# Point mutations in a minibinder against 5-hydroxyisourate hydrolase

The target was 5-hydroxyisourate hydrolase from Eurotiomycetes: MASPITCHVLNTLSGTPAAGLKATLTLLSTSTSLPTNVSFHAVTNEDGRVKGWDSPTDTTLTELMDKFTAGERIPWSIKFDVGRWYEEKGVECFWPEVEVKFYVKKGERHYHVPVLVGPWTYTTYRGS

The starting design was a 64-residue minibinder: SHVRPGPRVVELNMRFEDEDGRPVEVHSVVLLQIEEGDTEGTVQGKRDRLAATIIRAVKGIMKQ

Predicted structure:
Amino acid sequence: MASPITCHVLNTLSGTPAAGLKATLTLLSTSTSLPTNVSFHAVTNEDGRVKGWDSPTDTTLTELMDKFTAGERIPWSIKFDVGRWYEEKGVECFWPEVEVKFYVKKGERHYHVPVLVGPWTYTTYRGS
Amino acid sequence: SHVRPGPRVVELNMRFEDEDGRPVEVHSVVLLQIEEGDTEGTVQGKRDRLAATIIRAVKGIMKQ
Repeated sequence: MASPITCHVLNTLSGTPAAGLKATLTLLSTSTSLPTNVSFHAVTNEDGRVKGWDSPTDTTLTELMDKFTAGERIPWSIKFDVGRWYEEKGVECFWPEVEVKFYVKKGERHYHVPVLVGPWTYTTYRGS
Repeated sequence: SHVRPGPRVVELNMRFEDEDGRPVEVHSVVLLQIEEGDTEGTVQGKRDRLAATIIRAVKGIMKQ
């Protein structure tokens, strides 16, 4: 089963995938009825992609998302540890991390988050 | 229209239509260098040129 949330990160400095980049997916609190600060972890693969997330608990991302009420928009974020990632390559980066926030609505089966990172810029886009 | 020189974090919100006429929304955060002598007008010019460059890059990536 493919992950309901995926991302793809390109390194604009080199024009290549951002491989080996730590990413944290977090459910952001919007009400008292939902868990707060639930986080999932991954590292981008050789193509700069996260296709699945590690859970620190027994509950998987898919299981958690199945519990949401249909029609509700739930805020999430993905944080990318770009500062350390660039530092390990000898590149000074202005950003210690890059965080992209987005809504997930139950009933849509997949969300893809494309991100371009650089030492002085980051960009995300959403197409149809 | 005096602006303080130095690096400044700016947000760019851009939109274009792809080849099928569908909207693509682009959001960038950029460290923009404000130079001595810049005005609100010249800073806007820097922002416009950067936006055009970013849009071209996104279009190129989407065609791959």

The site centred on the target strand running from Thr121 to Gly127. The binder's second strand paired with it through backbone hydrogen bonds, extending the target's sheet. At one end, binder Val9, Val29 and Leu31 met an aromatic cluster formed by target Phe94, Trp95, Trp120 and Tyr122. Further along, the binder's helix lay over target Leu10, Leu116 and Tyr125.

All structures and outcomes here were predicted by computation, and none was measured in an experiment. Each mutant was built on, and compared with, the best design up to that point, called the template.

## Aspartate 48 to glutamate

Changing aspartate 48 to glutamate in the binder's helix left the ranking about the same. Neither side chain made a lasting contact with the target, so an extra methylene with the same charge presumably had little to affect. The starting design remained the template.

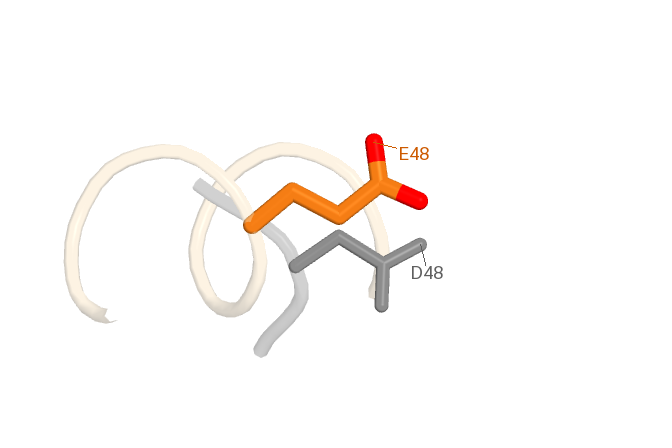
Aspartate 48 to glutamate, with the old side chain in gray and the new in orange; target residues, blue in close-ups, were too distant to be drawn here. These views use one predicted model apiece and draw its polar contacts as dashes; the description keeps to bonds found in a majority of the models.

## Serine 28 to asparagine

The serine 28 to asparagine mutant ranked far lower and was dropped. Ser28 sat in the middle of the binder's pairing strand, where it rested against target Thr123 and hydrogen-bonded to it. With asparagine, the binder could not be placed reliably, so there were no new contacts to interpret. Asparagine can also form hydrogen bonds, but its larger amide may not have fitted the space used by the hydroxyl.

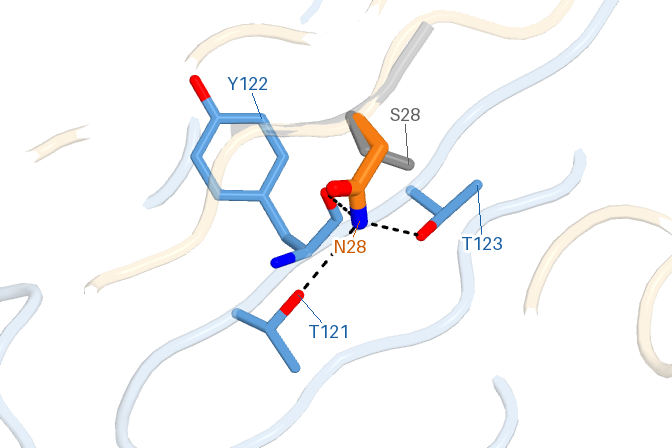
Serine 28 to asparagine, beside target Thr121, Tyr122 and Thr123.

## Serine 28 to leucine

Mutating serine 28 to leucine was predicted to be severely damaging. Again, no trustworthy arrangement of the complex emerged. Leucine is bulkier than serine, and its side chain cannot hydrogen-bond to target Thr123. The failure of both a polar and a nonpolar replacement suggested that space was limiting, and Ser28 stayed.

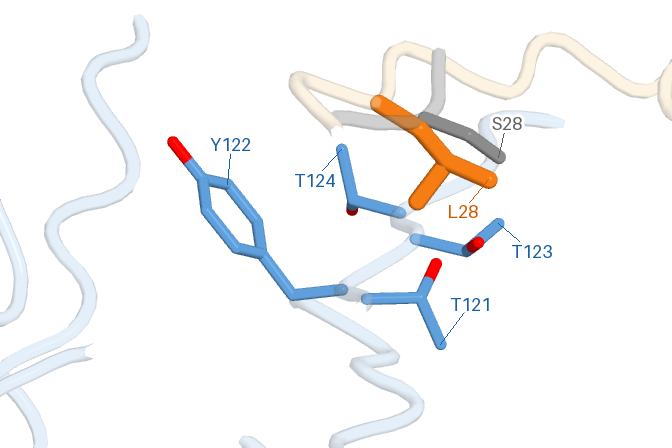
Serine 28 to leucine, overlaid on the earlier design's pose, with target Thr121 to Thr124.

## Leucine 31 to glutamate

Leucine 31 to glutamate underperformed in silico and was not kept. Near the end of the pairing strand, binder Leu31 had touched target Phe94 and Trp120. Glutamate retained the Phe94 contact and the backbone hydrogen bond to Trp120, but no longer packed against that tryptophan. A carboxylate is costly to strip of water and was probably a poor partner for these aromatic rings.

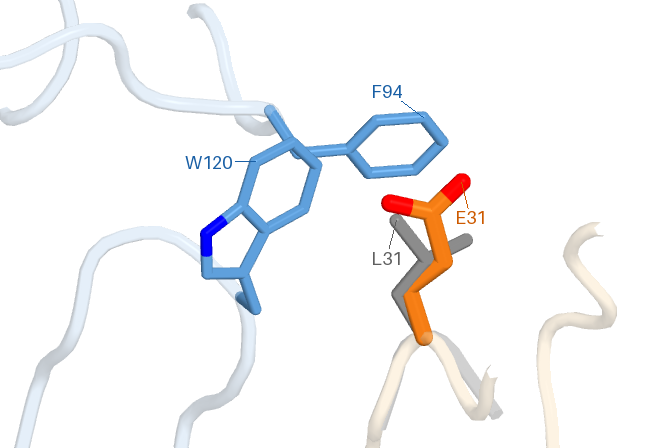
Leucine 31 to glutamate, with target Phe94 and Trp120.

## Valine 29 to tyrosine

With valine 29 changed to tyrosine, the design ranked lower, so valine was retained. Both residues lay against target Trp95 and Tyr122 and made backbone hydrogen bonds to Thr121 and Tyr122. The contacts therefore did not explain the loss, although a large ring may have been harder to accommodate than compact valine.

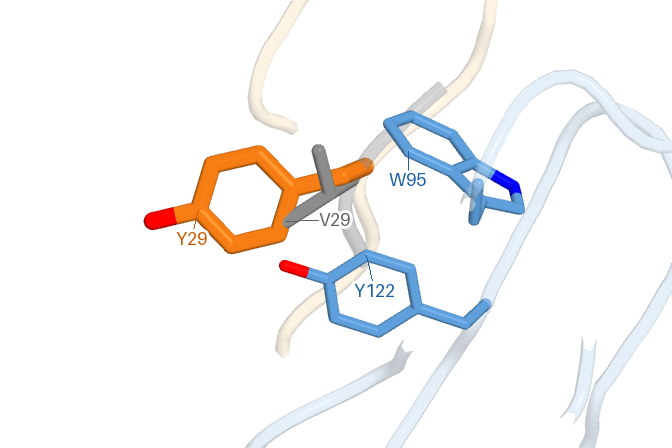
Valine 29 to tyrosine, next to target Trp95 and Tyr122.

## Leucine 31 to alanine

The leucine 31 to alanine mutant ranked higher and became the template. Alanine preserved the packing with target Phe94 and Trp120, along with the backbone hydrogen bond to Trp120, and it also reached Trp95. Elsewhere, binder Pro7 came into contact with target Phe94. Since a smaller side chain gained partners, the likely explanation was that trimming it let this end of the binder settle more closely into the aromatic cluster.

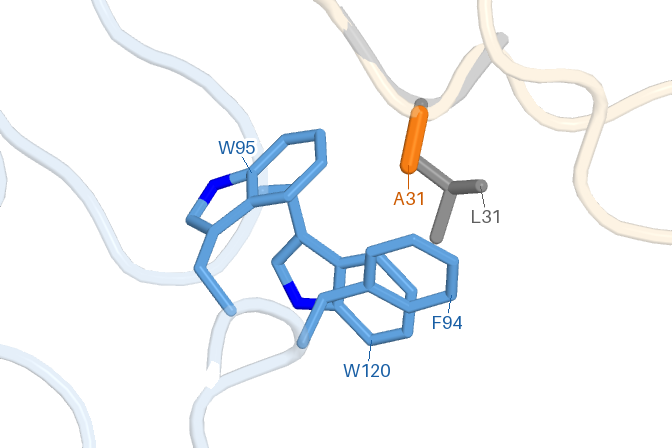
Leucine 31 to alanine, among target Phe94, Trp95 and Trp120.

## Glutamate 25 to aspartate

On the Ala31 template, glutamate 25 to aspartate was predicted to be tolerated, with no gain to carry forward. Binder Glu25 had formed a salt bridge with target Arg126 in the starting design, but in this template only their backbones were hydrogen-bonded. The shorter aspartate maintained that link.

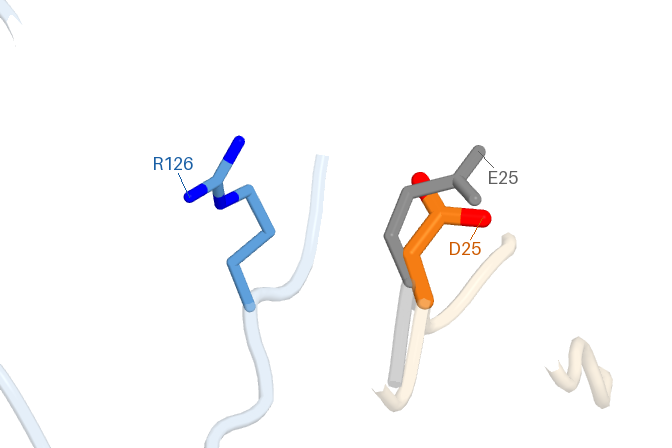
Glutamate 25 to aspartate, opposite target Arg126.

## Isoleucine 34 to valine

Shortening isoleucine 34 to valine made no appreciable difference to the ranking. The position lay in a binder loop, and neither residue engaged the target consistently, so the lost methyl group apparently cost the interface nothing. The template kept isoleucine.

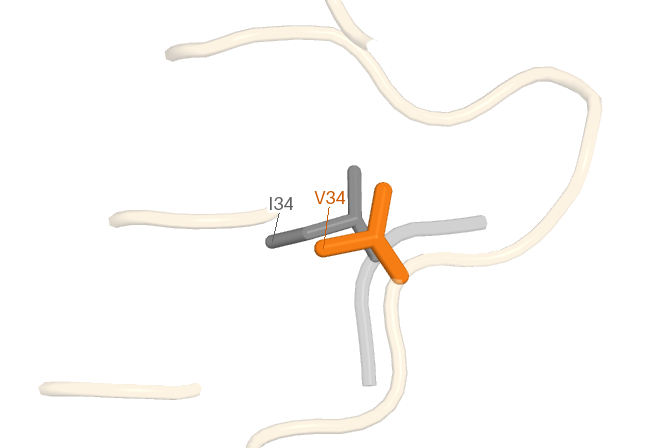
Isoleucine 34 to valine, with no target residue near enough to be shown.

## Valine 24 to isoleucine

Valine 24 to isoleucine ranked about level with the template and did not replace it. Binder Val24, early in the pairing strand, leaned on target Tyr125, and isoleucine did likewise. Both are hydrophobic and branched at the beta carbon, a shape that suits strands, which may have made them interchangeable.

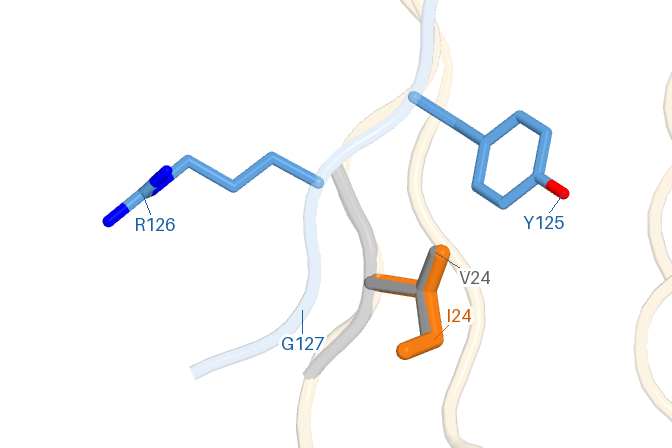
Valine 24 to isoleucine, alongside target Tyr125, Arg126 and Gly127.

## Alanine 31 to methionine

Changing alanine 31 to methionine was predicted to be damaging, and alanine stayed. Methionine still touched target Phe94 and Trp120 and held the backbone hydrogen bond, but it lost Trp95, and binder Pro7 parted from target Phe94. These were the very contacts gained with alanine. Taken with leucine and glutamate, this suggested that small size mattered more here than added hydrophobic surface.

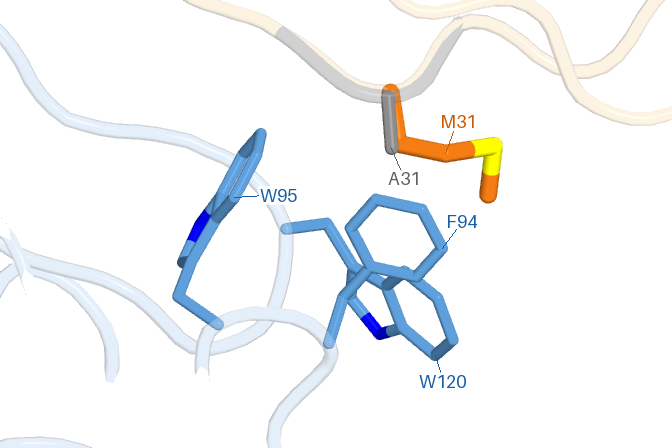
Alanine 31 to methionine, with target Phe94, Trp95 and Trp120.

## Glutamate 25 to arginine

The charge reversal of glutamate 25 to arginine was roughly neutral in silico and was not adopted. The backbone hydrogen bond to target Arg126 persisted, even with two positive residues opposite each other. As glutamate, aspartate and arginine all ranked alike, this binder position seemed to contribute mainly through its backbone.

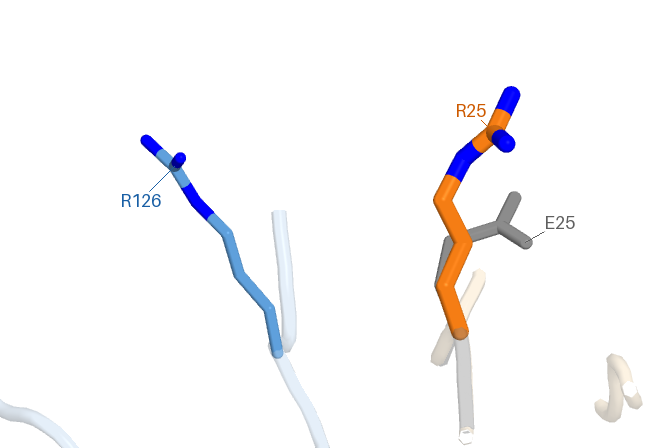
Glutamate 25 to arginine, across from target Arg126.

## Valine 24 to glutamine

The valine 24 to glutamine mutant underperformed the template in silico and was set aside. Glutamine gave up valine's contact with target Tyr125 and lay against Gly127 instead. A flexible polar side chain beside a glycine was probably a poor exchange for a compact hydrophobic one against a tyrosine.

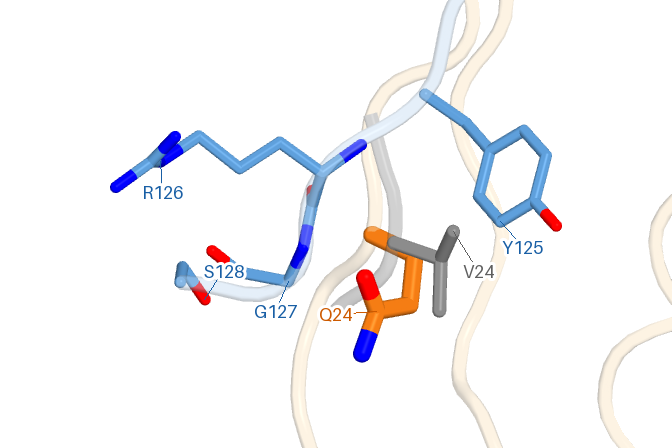
Valine 24 to glutamine, with the target stretch from Tyr125 to Ser128.

## Valine 24 to leucine

Mutating valine 24 to leucine lowered the ranking, leaving the template unchanged. Leucine touched target Tyr125 just as valine had, so the contacts alone gave no reason. Across the series, however, valine and isoleucine were beta-branched while glutamine and leucine were not, which pointed to shape or strand preference beyond simple hydrophobicity.

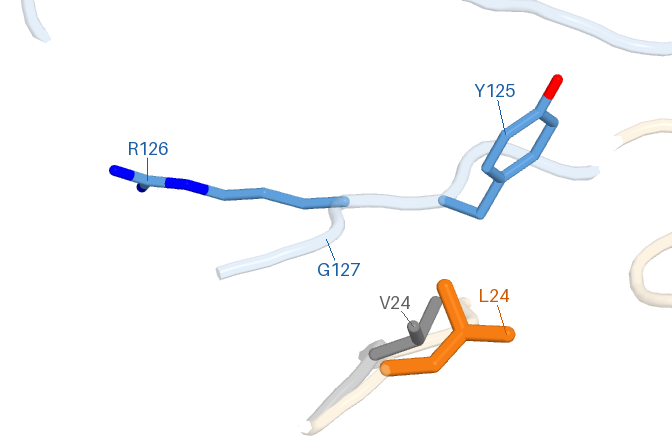
Valine 24 to leucine, near target Tyr125, Arg126 and Gly127.

## Valine 9 to alanine

Valine 9 to alanine ranked far below the template and was discarded. In the template, Val9 reached from the binder's first strand to target Phe94, whereas alanine contacted Trp95 instead. Removing two methyl groups may have left Phe94 poorly covered or loosened the binder's own packing, though a swap of partners only partly accounted for so large a drop.

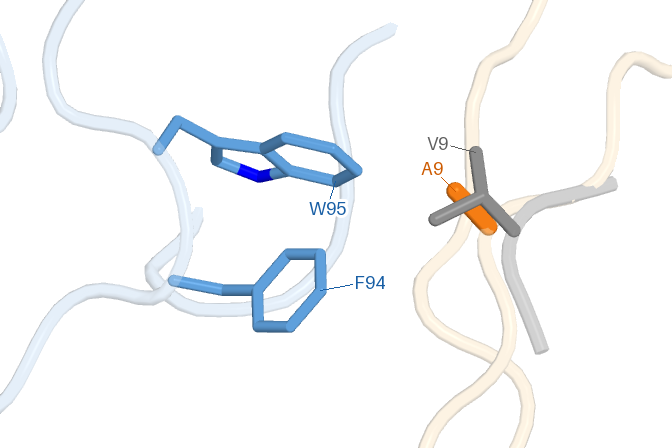
Valine 9 to alanine, beside target Phe94 and Trp95.

## Alanine 57 to glutamine

Alanine 57 to glutamine was predicted to be advantageous, and it joined Ala31 in the template. Ala57, on the binder's helix, had made no persistent contact with the target. The longer glutamine reached target Thr12 in a loop, and neighbouring binder Val58 gained a contact with target Leu116. Glutamine suits helices and is a reasonable partner for a polar threonine, so it plausibly widened the interface while helping to seat the helix.

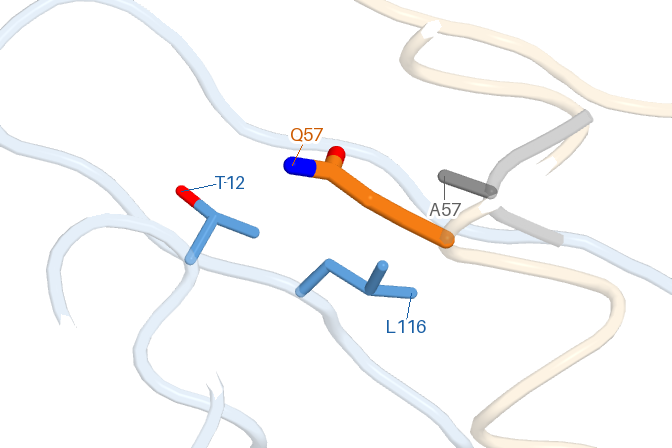
Alanine 57 to glutamine, with target Thr12 and Leu116.

## Isoleucine 61 to histidine

The isoleucine 61 to histidine mutant outperformed the template in silico and replaced it. From the binder's helix, Ile61 had packed against target His8, Leu10, Leu116 and Tyr125. Histidine kept those contacts, added Pro114, and formed hydrogen bonds to target Tyr125 and to both the side chain and backbone of His8. The backbone of binder Gln64 also gained a hydrogen bond to target Arg49.

This pocket mixed hydrophobic surface with polar groups. The imidazole ring could serve both, whereas isoleucine offered only packing, which probably explained the gain.

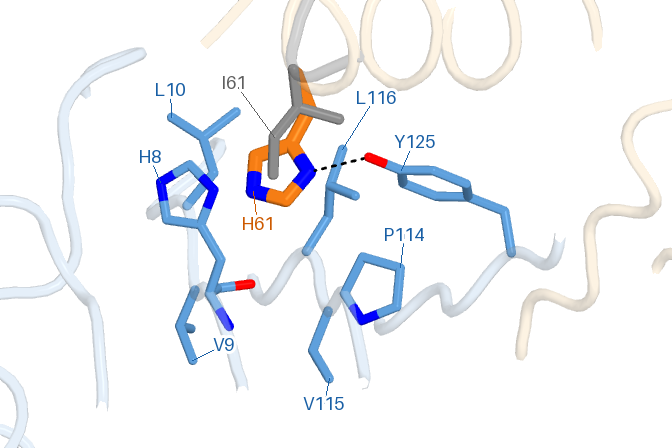
Isoleucine 61 to histidine, with target residues including His8, Leu10, Pro114, Leu116 and Tyr125.

## The resulting design

The best design combined leucine 31 to alanine, alanine 57 to glutamine and isoleucine 61 to histidine. It ranked far higher than the start, and its interface was predicted with confidence.

Its sequence was: SHVRPGPRVVELNMRFEDEDGRPVEVHSVVALQIEEGDTEGTVQGKRDRLAATIIRQVKGHMKQ

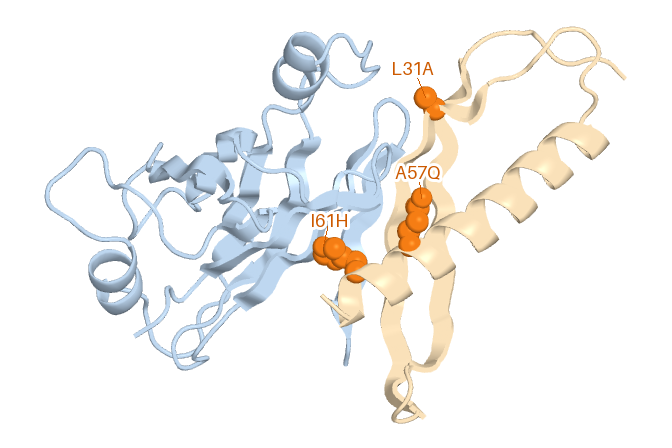
The whole final complex, with the target in pale blue, the binder in pale orange and the side chains that differ from the start as orange spheres.

## What this target wanted from a binder

The predictions favored a binder strand paired along target Trp120 to Ser128, with closely fitted side chains. They preferred a beta-branched hydrophobic residue at binder position 24 against target Tyr125, and serine at 28 against target Thr123. At the aromatic cluster, they favored valines at binder positions 9 and 29 and a small alanine at 31. On the helix, glutamine at 57 supplied reach toward target Thr12, while histidine at 61 combined packing with hydrogen bonds to target His8 and Tyr125.

Binder position 25 accepted either charge, and conservative mutations at 34 and 48 made little difference. The changes most worth avoiding, by these predictions, were enlarging Ser28 and shrinking Val9, followed by leucine or glutamine at 24, tyrosine at 29, and long or charged side chains at 31.